The target is [ribosomal protein bS18]-alanine N-acetyltransferase from Cellvibrionales.

Target sequence: MQLMHLHAVTSIERLVSPGPWNLRQFRDSLKDHNGNVLLVGEYVRGFAIYTVGIEHADLLNIGLEPSFQGQGFGRLLLKSMIWQMPAEIKKIMLEVRVTNWRAIRFYKTMGFKKIDLRKDYYSNSKEQTSESALVMLRLLP

Starting nanobody (VHH), numbered sequentially along its chain: QLQLVESGGGLVQAGGSMRLSCAASRNIATSVVGWHRQAPGKQRELVAKIVEGSTYYADSVKGRFTISRDNTKNTVYLQMNSLKVEDTAVYYCAASLPGELHIYWGQGTQVTVSS

The two are predicted to dock like this:
């Protein structure tokens, strides 16, 4: 992910997230995180943002253009993200909204397991409500 | 675009050795590169990869297989020693370009280990 991609990534995020990252958060992420884009032709259709520690990674944000959802591209994004990780990474952690049953089911099929629940973790800026997060973990061989 | 072409597969007796080669059409010096395999009736599995100078090996091949890269030839190798019948599979070369989530695949090369 590079500066030239940020407009497209921000546009996708605003379409798919109830609490979207703003442009500044994506710009800071270029310095602080590992960011990759899904290109179809020359167009950005998805993204994944993660951090890499000594032996674990955190999936911070993932998005897919709505017209590309439900067709296996989410599995492609995740597998490609794991492929990019250093060989020392043995664990991936993520947080997901408890009501996002499609994402939870998808992560389970990708080998993630529930390990914790964090109350009132997410804010819904459009609805001015809060929502709990499910913490999920995948072990890597 | 990146093209990958595998070679070096074939028939080998158990206990034998074989080296697979993967020629890349572009510079892959900073790419993540690796080898996968798919045995009959099984899912494709990662065998070995190189990420930022670090190497990974599946437990089933540790100590027997070695991945390497020759950046002057844009070529990735898999040296396979002490081959077992269980190593019989189609072996695929894989690589990614920096900053892209796309994984490029070769067409595969058959490795058959006979008892």
């Amino acid at each position: 992910m590079q500066l030239m991609h940020l407009h497209a990534v921000t546009s996708i995020e605003r379409l798919v997230s109830p609490g979207p990252w703003n442009l500044r958060q994506f710009r800071d992420s270029l310095k602080d995180h590992n960011g990759n884009v899904l290109l179809v032709g020359e167009y950005v259709r998805g993204f994944a943002i993660y951090t890499v520690g000594i032996e674990h990674a955190d999936l911070l944000n993932i998005g897919l253009e709505p017209s590309f959802q439900g067709q296996g591209f989410g599995r492609l994004l995740l597998k490609s993200m794991i492929w990019q990780m250093p060989a020392e990474i043995k664990k991936i952690m993520l947080e997901v909204r408890v009501t996002n049953w499609r994402a939870i089911r998808f992560y389970k099929t990708m080998g993630f397991k529930k390990i914790d629940l964090r109350k009132d973790y997410y804010s819904n800026s459009k609805e001015q409500t809060s929502e709990s997060a499910l913490v999920m973990l995948r072990l890597l061989p | 675009q990146l093209q990958l072409v595998e070679s070096g597969g074939g028939l080998v007796q158990a206990g034998g050795s074989m080296r697979l080669s993967c020629a890349a059409s572009r510079n892959i010096a900073t790419s993540v590169v690796g080898w996968h395999r798919q045995a009959p009736g099984k899912q494709r599995e990662l065998v070995a990869k190189i990420v930022e100078g670090s190497t990974y090996y599946a437990d089933s091949v540790k100590g027997r297989f070695t991945i390497s890269r020759d950046n002057t030839k844009n070529t990735v190798y898999l040296q396979m020693n002490s081959l077992k019948v269980e190593d019989t599979a189609v072996y695929y070369c894989a690589a990614s370009l920096p900053g892209e989530l796309h994984i490029y695949w070769g067409q595969g090369t058959q490795v058959t280990v006979s008892s």

Every structure and binding effect described here is a computed prediction, not a measurement.

The first variant, A95Y in the nanobody's CDR3, is predicted to bind worse than the starting design. Ala95 only grazes the target's Trp83, and with tyrosine in its place the model finds no reliable binding pose. A large ring may not fit where a methyl group sat, though this is only an inference. The starting design remains the incumbent, the best so far and the basis for the next change.

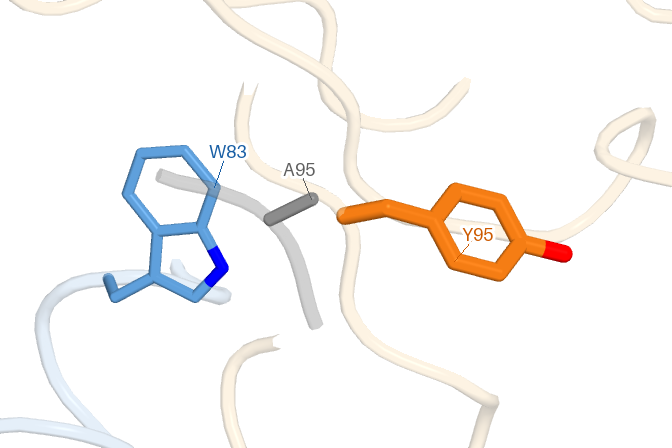
A95Y beside the target's Trp83, with the old side chain in gray, the new one in orange and the target in blue. Here and below, any dashes link polar atoms that lie close in one sampled model; the description keeps to bonds found in a majority of the models.

E100Q, also in CDR3, leaves predicted affinity about the same. Like glutamate, glutamine rests against the target's Leu39 and hydrogen-bonds through its backbone to the target's Gln84. The two side chains are alike in length, so the negative charge appears to matter little. The incumbent keeps Glu100.

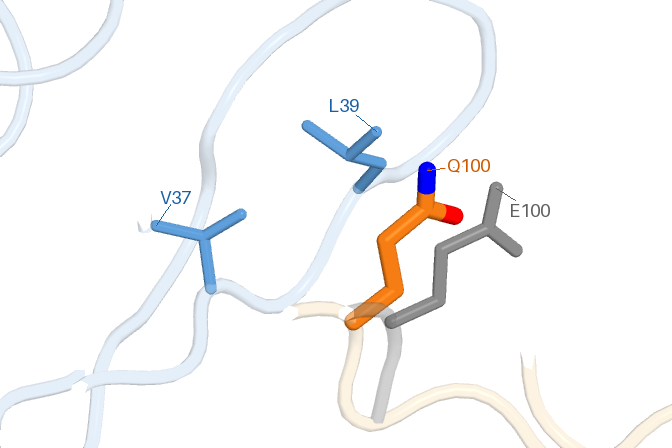
E100Q with the target's Val37 and Leu39.

With V32T in CDR1, the nanobody outperforms the incumbent in silico. Threonine lies against the target's Trp83 and Gln84 just as valine does, but replaces a methyl with a hydroxyl, which may suit this partly polar patch. CDR3 contacts also shift: Ser96 trades its hydrogen bond to Trp83 for packing against Gln84, and the backbone of His102 gains a hydrogen bond to the target's Ser80. The benefit could therefore be partly indirect. Thr32 is carried forward.

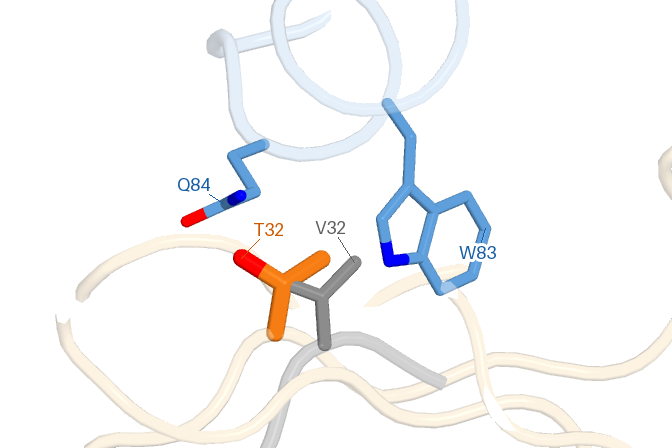
V32T next to the target's Trp83 and Gln84.

Changing the same position again, T32Q, makes predicted affinity far lower. Where threonine fits against the target's Trp83 and Gln84, glutamine yields no dependable model of the complex. Both residues are polar, so the likelier requirement is the short, branched shape that threonine shares with valine. Thr32 stays.

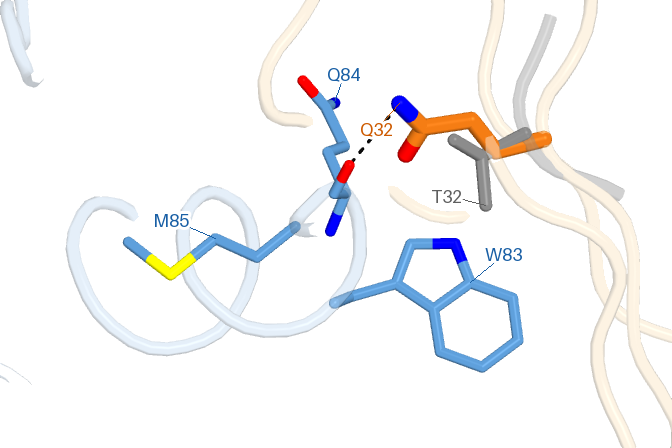
T32Q with the target's Trp83, Gln84 and Met85.

G99L in CDR3 is far less likely to bind, by the model. Gly99 forms backbone-to-backbone hydrogen bonds with the target's Met1 and Val37, whereas the leucine variant cannot be placed with confidence. Glycine allows close approach and backbone angles that other residues resist, and this pairing probably needs one or both.

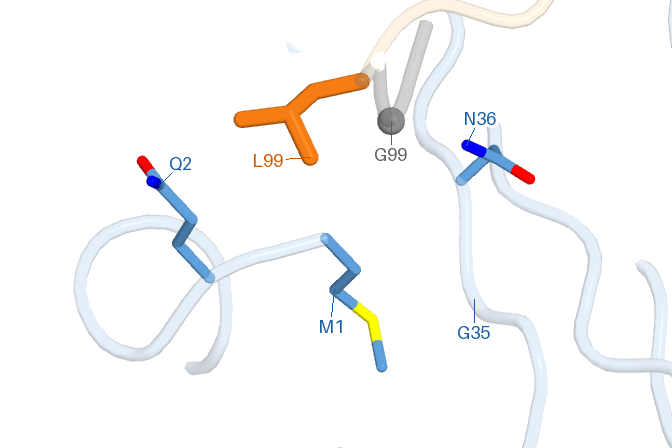
G99L among the target's Met1, Gln2, Gly35 and Asn36.

The CDR1 change G34L underperforms the incumbent in silico by a wide margin. Gly34 makes only a glancing contact with the target's Trp83, yet leucine here leaves no convincing pose. The glycine may matter for the space it leaves for the tryptophan ring: a residue with little contact is not necessarily free to change.

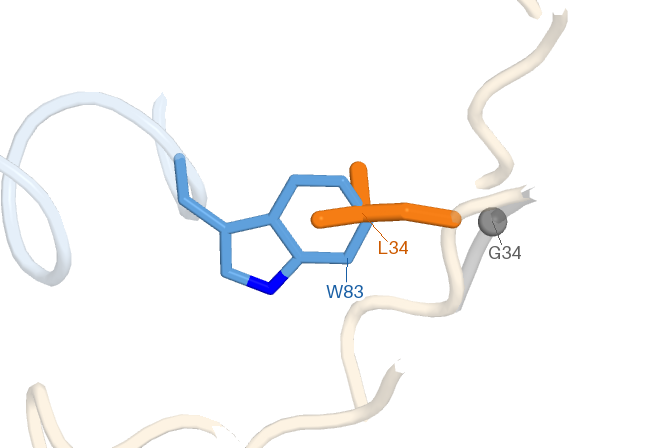
G34L, overlaid on the incumbent's pose, near the target's Trp83.

A94V, at the base of CDR3, is predicted to bind far worse. Ala94 sits against the target's Trp83, and with valine the model no longer settles on a bound arrangement. Valine is also hydrophobic and only modestly larger, which suggests a fit too tight to accept branching.

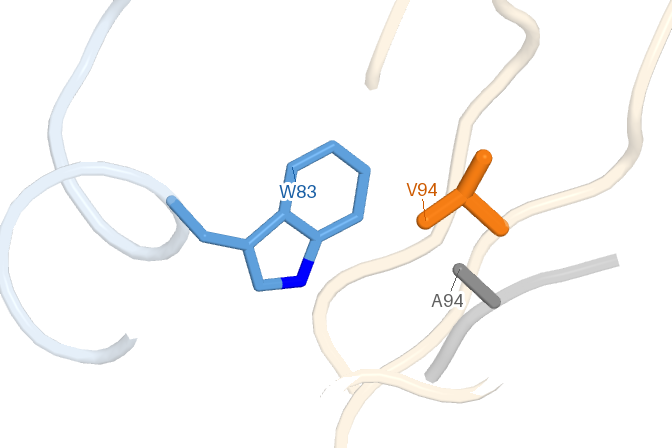
A94V beside the target's Trp83.

Predicted affinity is far lower with K49I in CDR2. Lys49 hydrogen-bonds to the target's backbone at Trp83 and Met85 and also leans on Trp83, while the isoleucine variant has no trustworthy pose. Lysine's long chain can deliver an amino group to backbone carbonyls. Isoleucine has neither that reach nor a side-chain donor, a plausible reason for the loss.

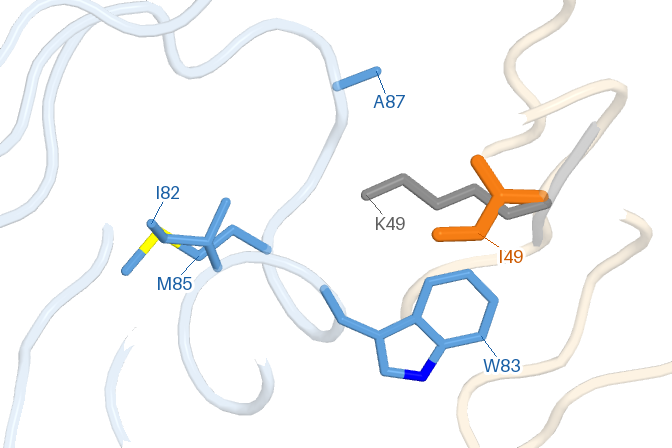
K49I, overlaid on the incumbent's pose, with the target's Ile82, Trp83, Met85 and Ala87.

Nearby in CDR2, V51R makes the nanobody much less likely to bind, according to the model. Val51 nestles against the target's Met85 and Pro86, and the arginine variant gives no credible complex. A long, charged side chain is probably a poor match for this small, nonpolar surface. The incumbent still carries only V32T.

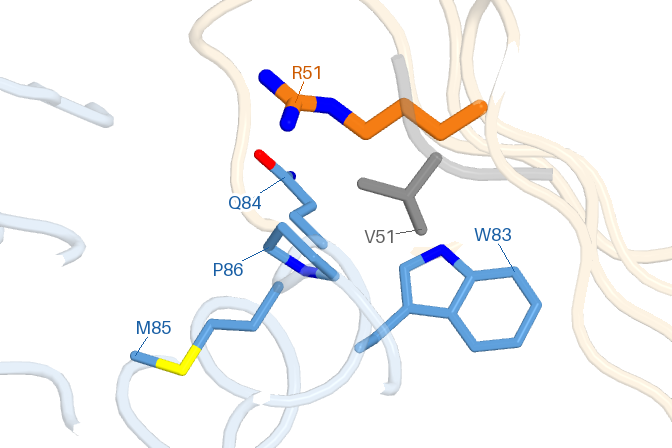
V51R with the target's Trp83, Gln84, Met85 and Pro86.

The CDR3 variant L101F is predicted to bind better. Leu101 occupies a pocket formed by the target's Asn36, Val37, Phe47, Ala48, Leu77, Ser80 and Met81, and pairs its backbone with that of Val37. Phenylalanine keeps the pairing and most of the packing, gaining the target's Leu38 while losing Met81. Its backbone also hydrogen-bonds to Ser80, as the nanobody's His102 gives up its own bond to that residue. The larger, flat ring probably fills this mostly hydrophobic pocket more fully. This variant becomes the incumbent.

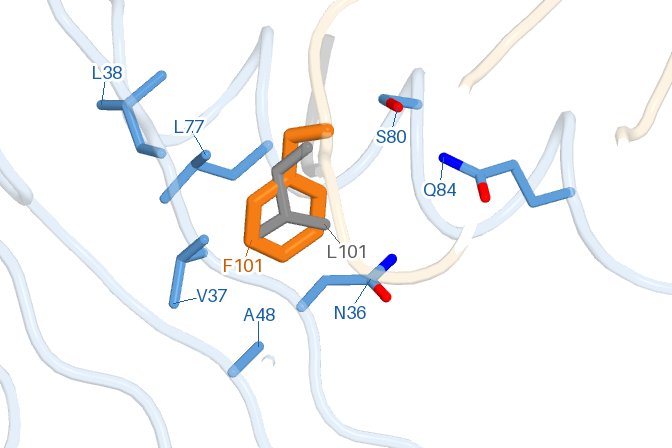
L101F amid the target's Asn36, Val37, Leu38, Ala48, Leu77, Ser80 and Gln84.

S96A, in the same loop, far outperforms the incumbent in silico. In the incumbent, Ser96 both touches the target's Gln84 and hydrogen-bonds to it; alanine keeps only the packing. A hydroxyl must shed water to enter an interface, and this hydrogen bond may not repay that cost, although the contacts alone do not explain so large a gain. Ala96 is kept alongside Thr32 and Phe101.

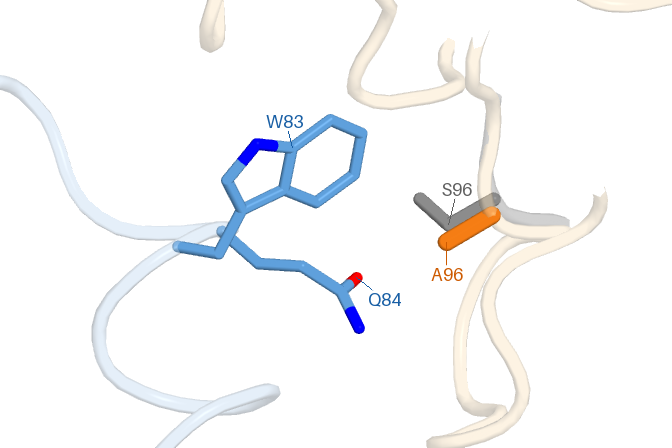
S96A next to the target's Trp83 and Gln84.

Back in CDR2, K49M is predicted to bind much worse. Lys49 still hydrogen-bonds to the backbone of the target's Trp83 and Met85, and the methionine variant lacks a reliable pose. Methionine is long and unbranched like lysine, but its side chain cannot donate those bonds. Taken with K49I, this points to the amino group as the feature that matters.

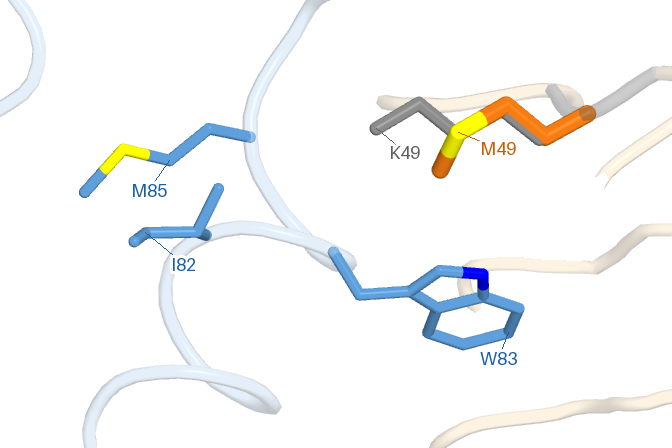
K49M, overlaid on the incumbent's pose, with the target's Ile82, Trp83 and Met85.

Predicted affinity is higher with H102N in CDR3. His102 has no lasting contact with the target in the incumbent, whereas asparagine lies against the target's Leu39 and hydrogen-bonds to its backbone. The short amide seems well placed to meet this strand. Next door, the nanobody's Phe101 exchanges contact with the target's Phe47 for Tyr50. The change is carried forward.

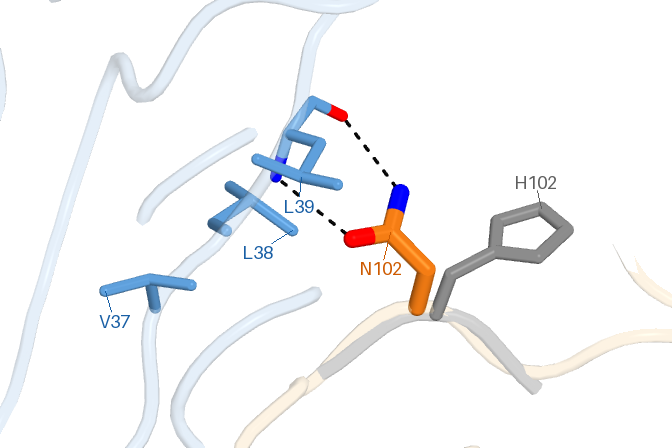
H102N along the target's Val37, Leu38 and Leu39.

At the same position, N102R underperforms the new incumbent in silico. Arginine loses both the packing and the hydrogen bond at the target's Leu39 and finds no stable partner, while the nanobody's Phe101 returns from the target's Tyr50 to Phe47. Histidine and arginine can both donate hydrogen bonds, so asparagine's advantage probably lies in its size and geometry. Asn102 stays.

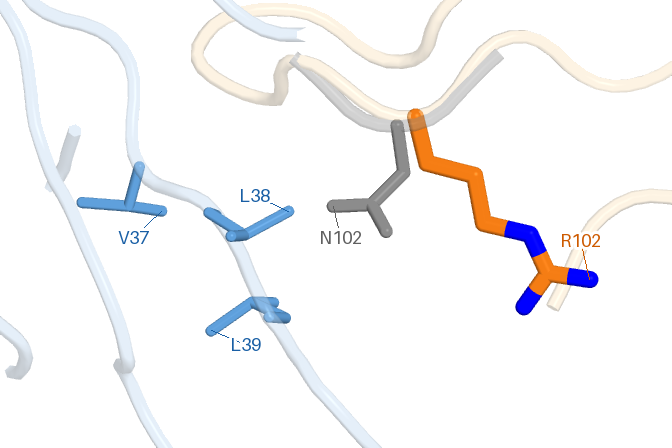
N102R with the target's Val37, Leu38 and Leu39.

E100D in CDR3 leaves the nanobody far less likely to bind, by the model. Aspartate retains the backbone hydrogen bond to the target's Gln84 but, being a methylene shorter, loses glutamate's contact with the target's Leu39. Since neutral glutamine is tolerated here in an earlier variant, length appears to count for more than charge. Glu100 is retained.

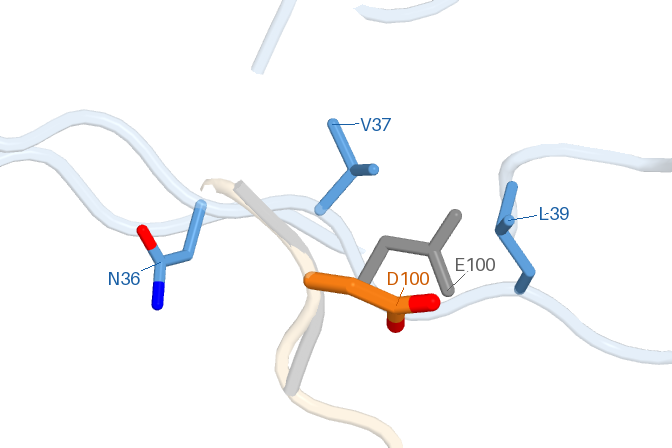
E100D near the target's Asn36, Val37 and Leu39.

The best design overall combines V32T, S96A, L101F and H102N. It is predicted to bind far better than the starting nanobody, and its interface is modelled with confidence.

Final sequence: QLQLVESGGGLVQAGGSMRLSCAASRNIATSTVGWHRQAPGKQRELVAKIVEGSTYYADSVKGRFTISRDNTKNTVYLQMNSLKVEDTAVYYCAAALPGEFNIYWGQGTQVTVSS

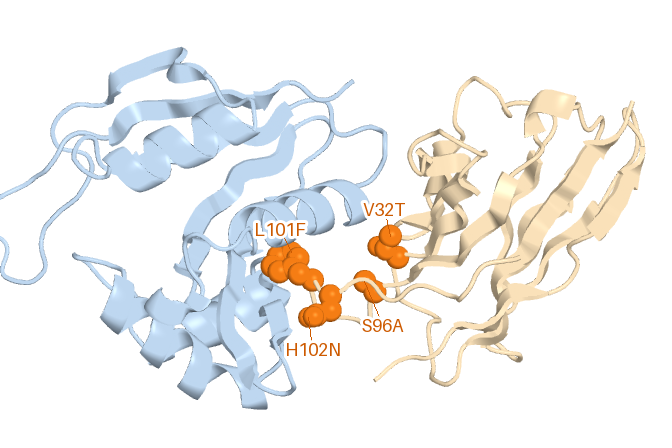
The whole final complex, with the target in pale blue, the nanobody in pale orange and the side chains that differ from the start as orange spheres.

The predictions favor a binder that fits closely around the target's Trp83 and Gln84, using Thr32, Ala94, Ala96, Ile103 and the framework residue His36. Small side chains suit much of this patch: threonine at binder position 32, glycine at 34 and alanine at 94, 95 and 96. In CDR2, the model prefers lysine at 49 to hydrogen-bond to the target's backbone, and compact, nonpolar valine at 51 against the target's Met85 and Pro86. The binder's Ser54 and Tyr56 meet the target's Glu88 and Ala87, respectively, though no variant tests them.

Along the target's strand from Asn36 to Leu39, the predictions favor glycine at binder position 99 for backbone pairing, a side chain as long as glutamate or glutamine at 100, a phenyl ring at 101 for the pocket and a short amide at 102. They disfavor added bulk near the target's Trp83 or at binder position 99, hydrophobic replacements for Lys49, arginine at 51 or 102, and a shorter side chain at 100.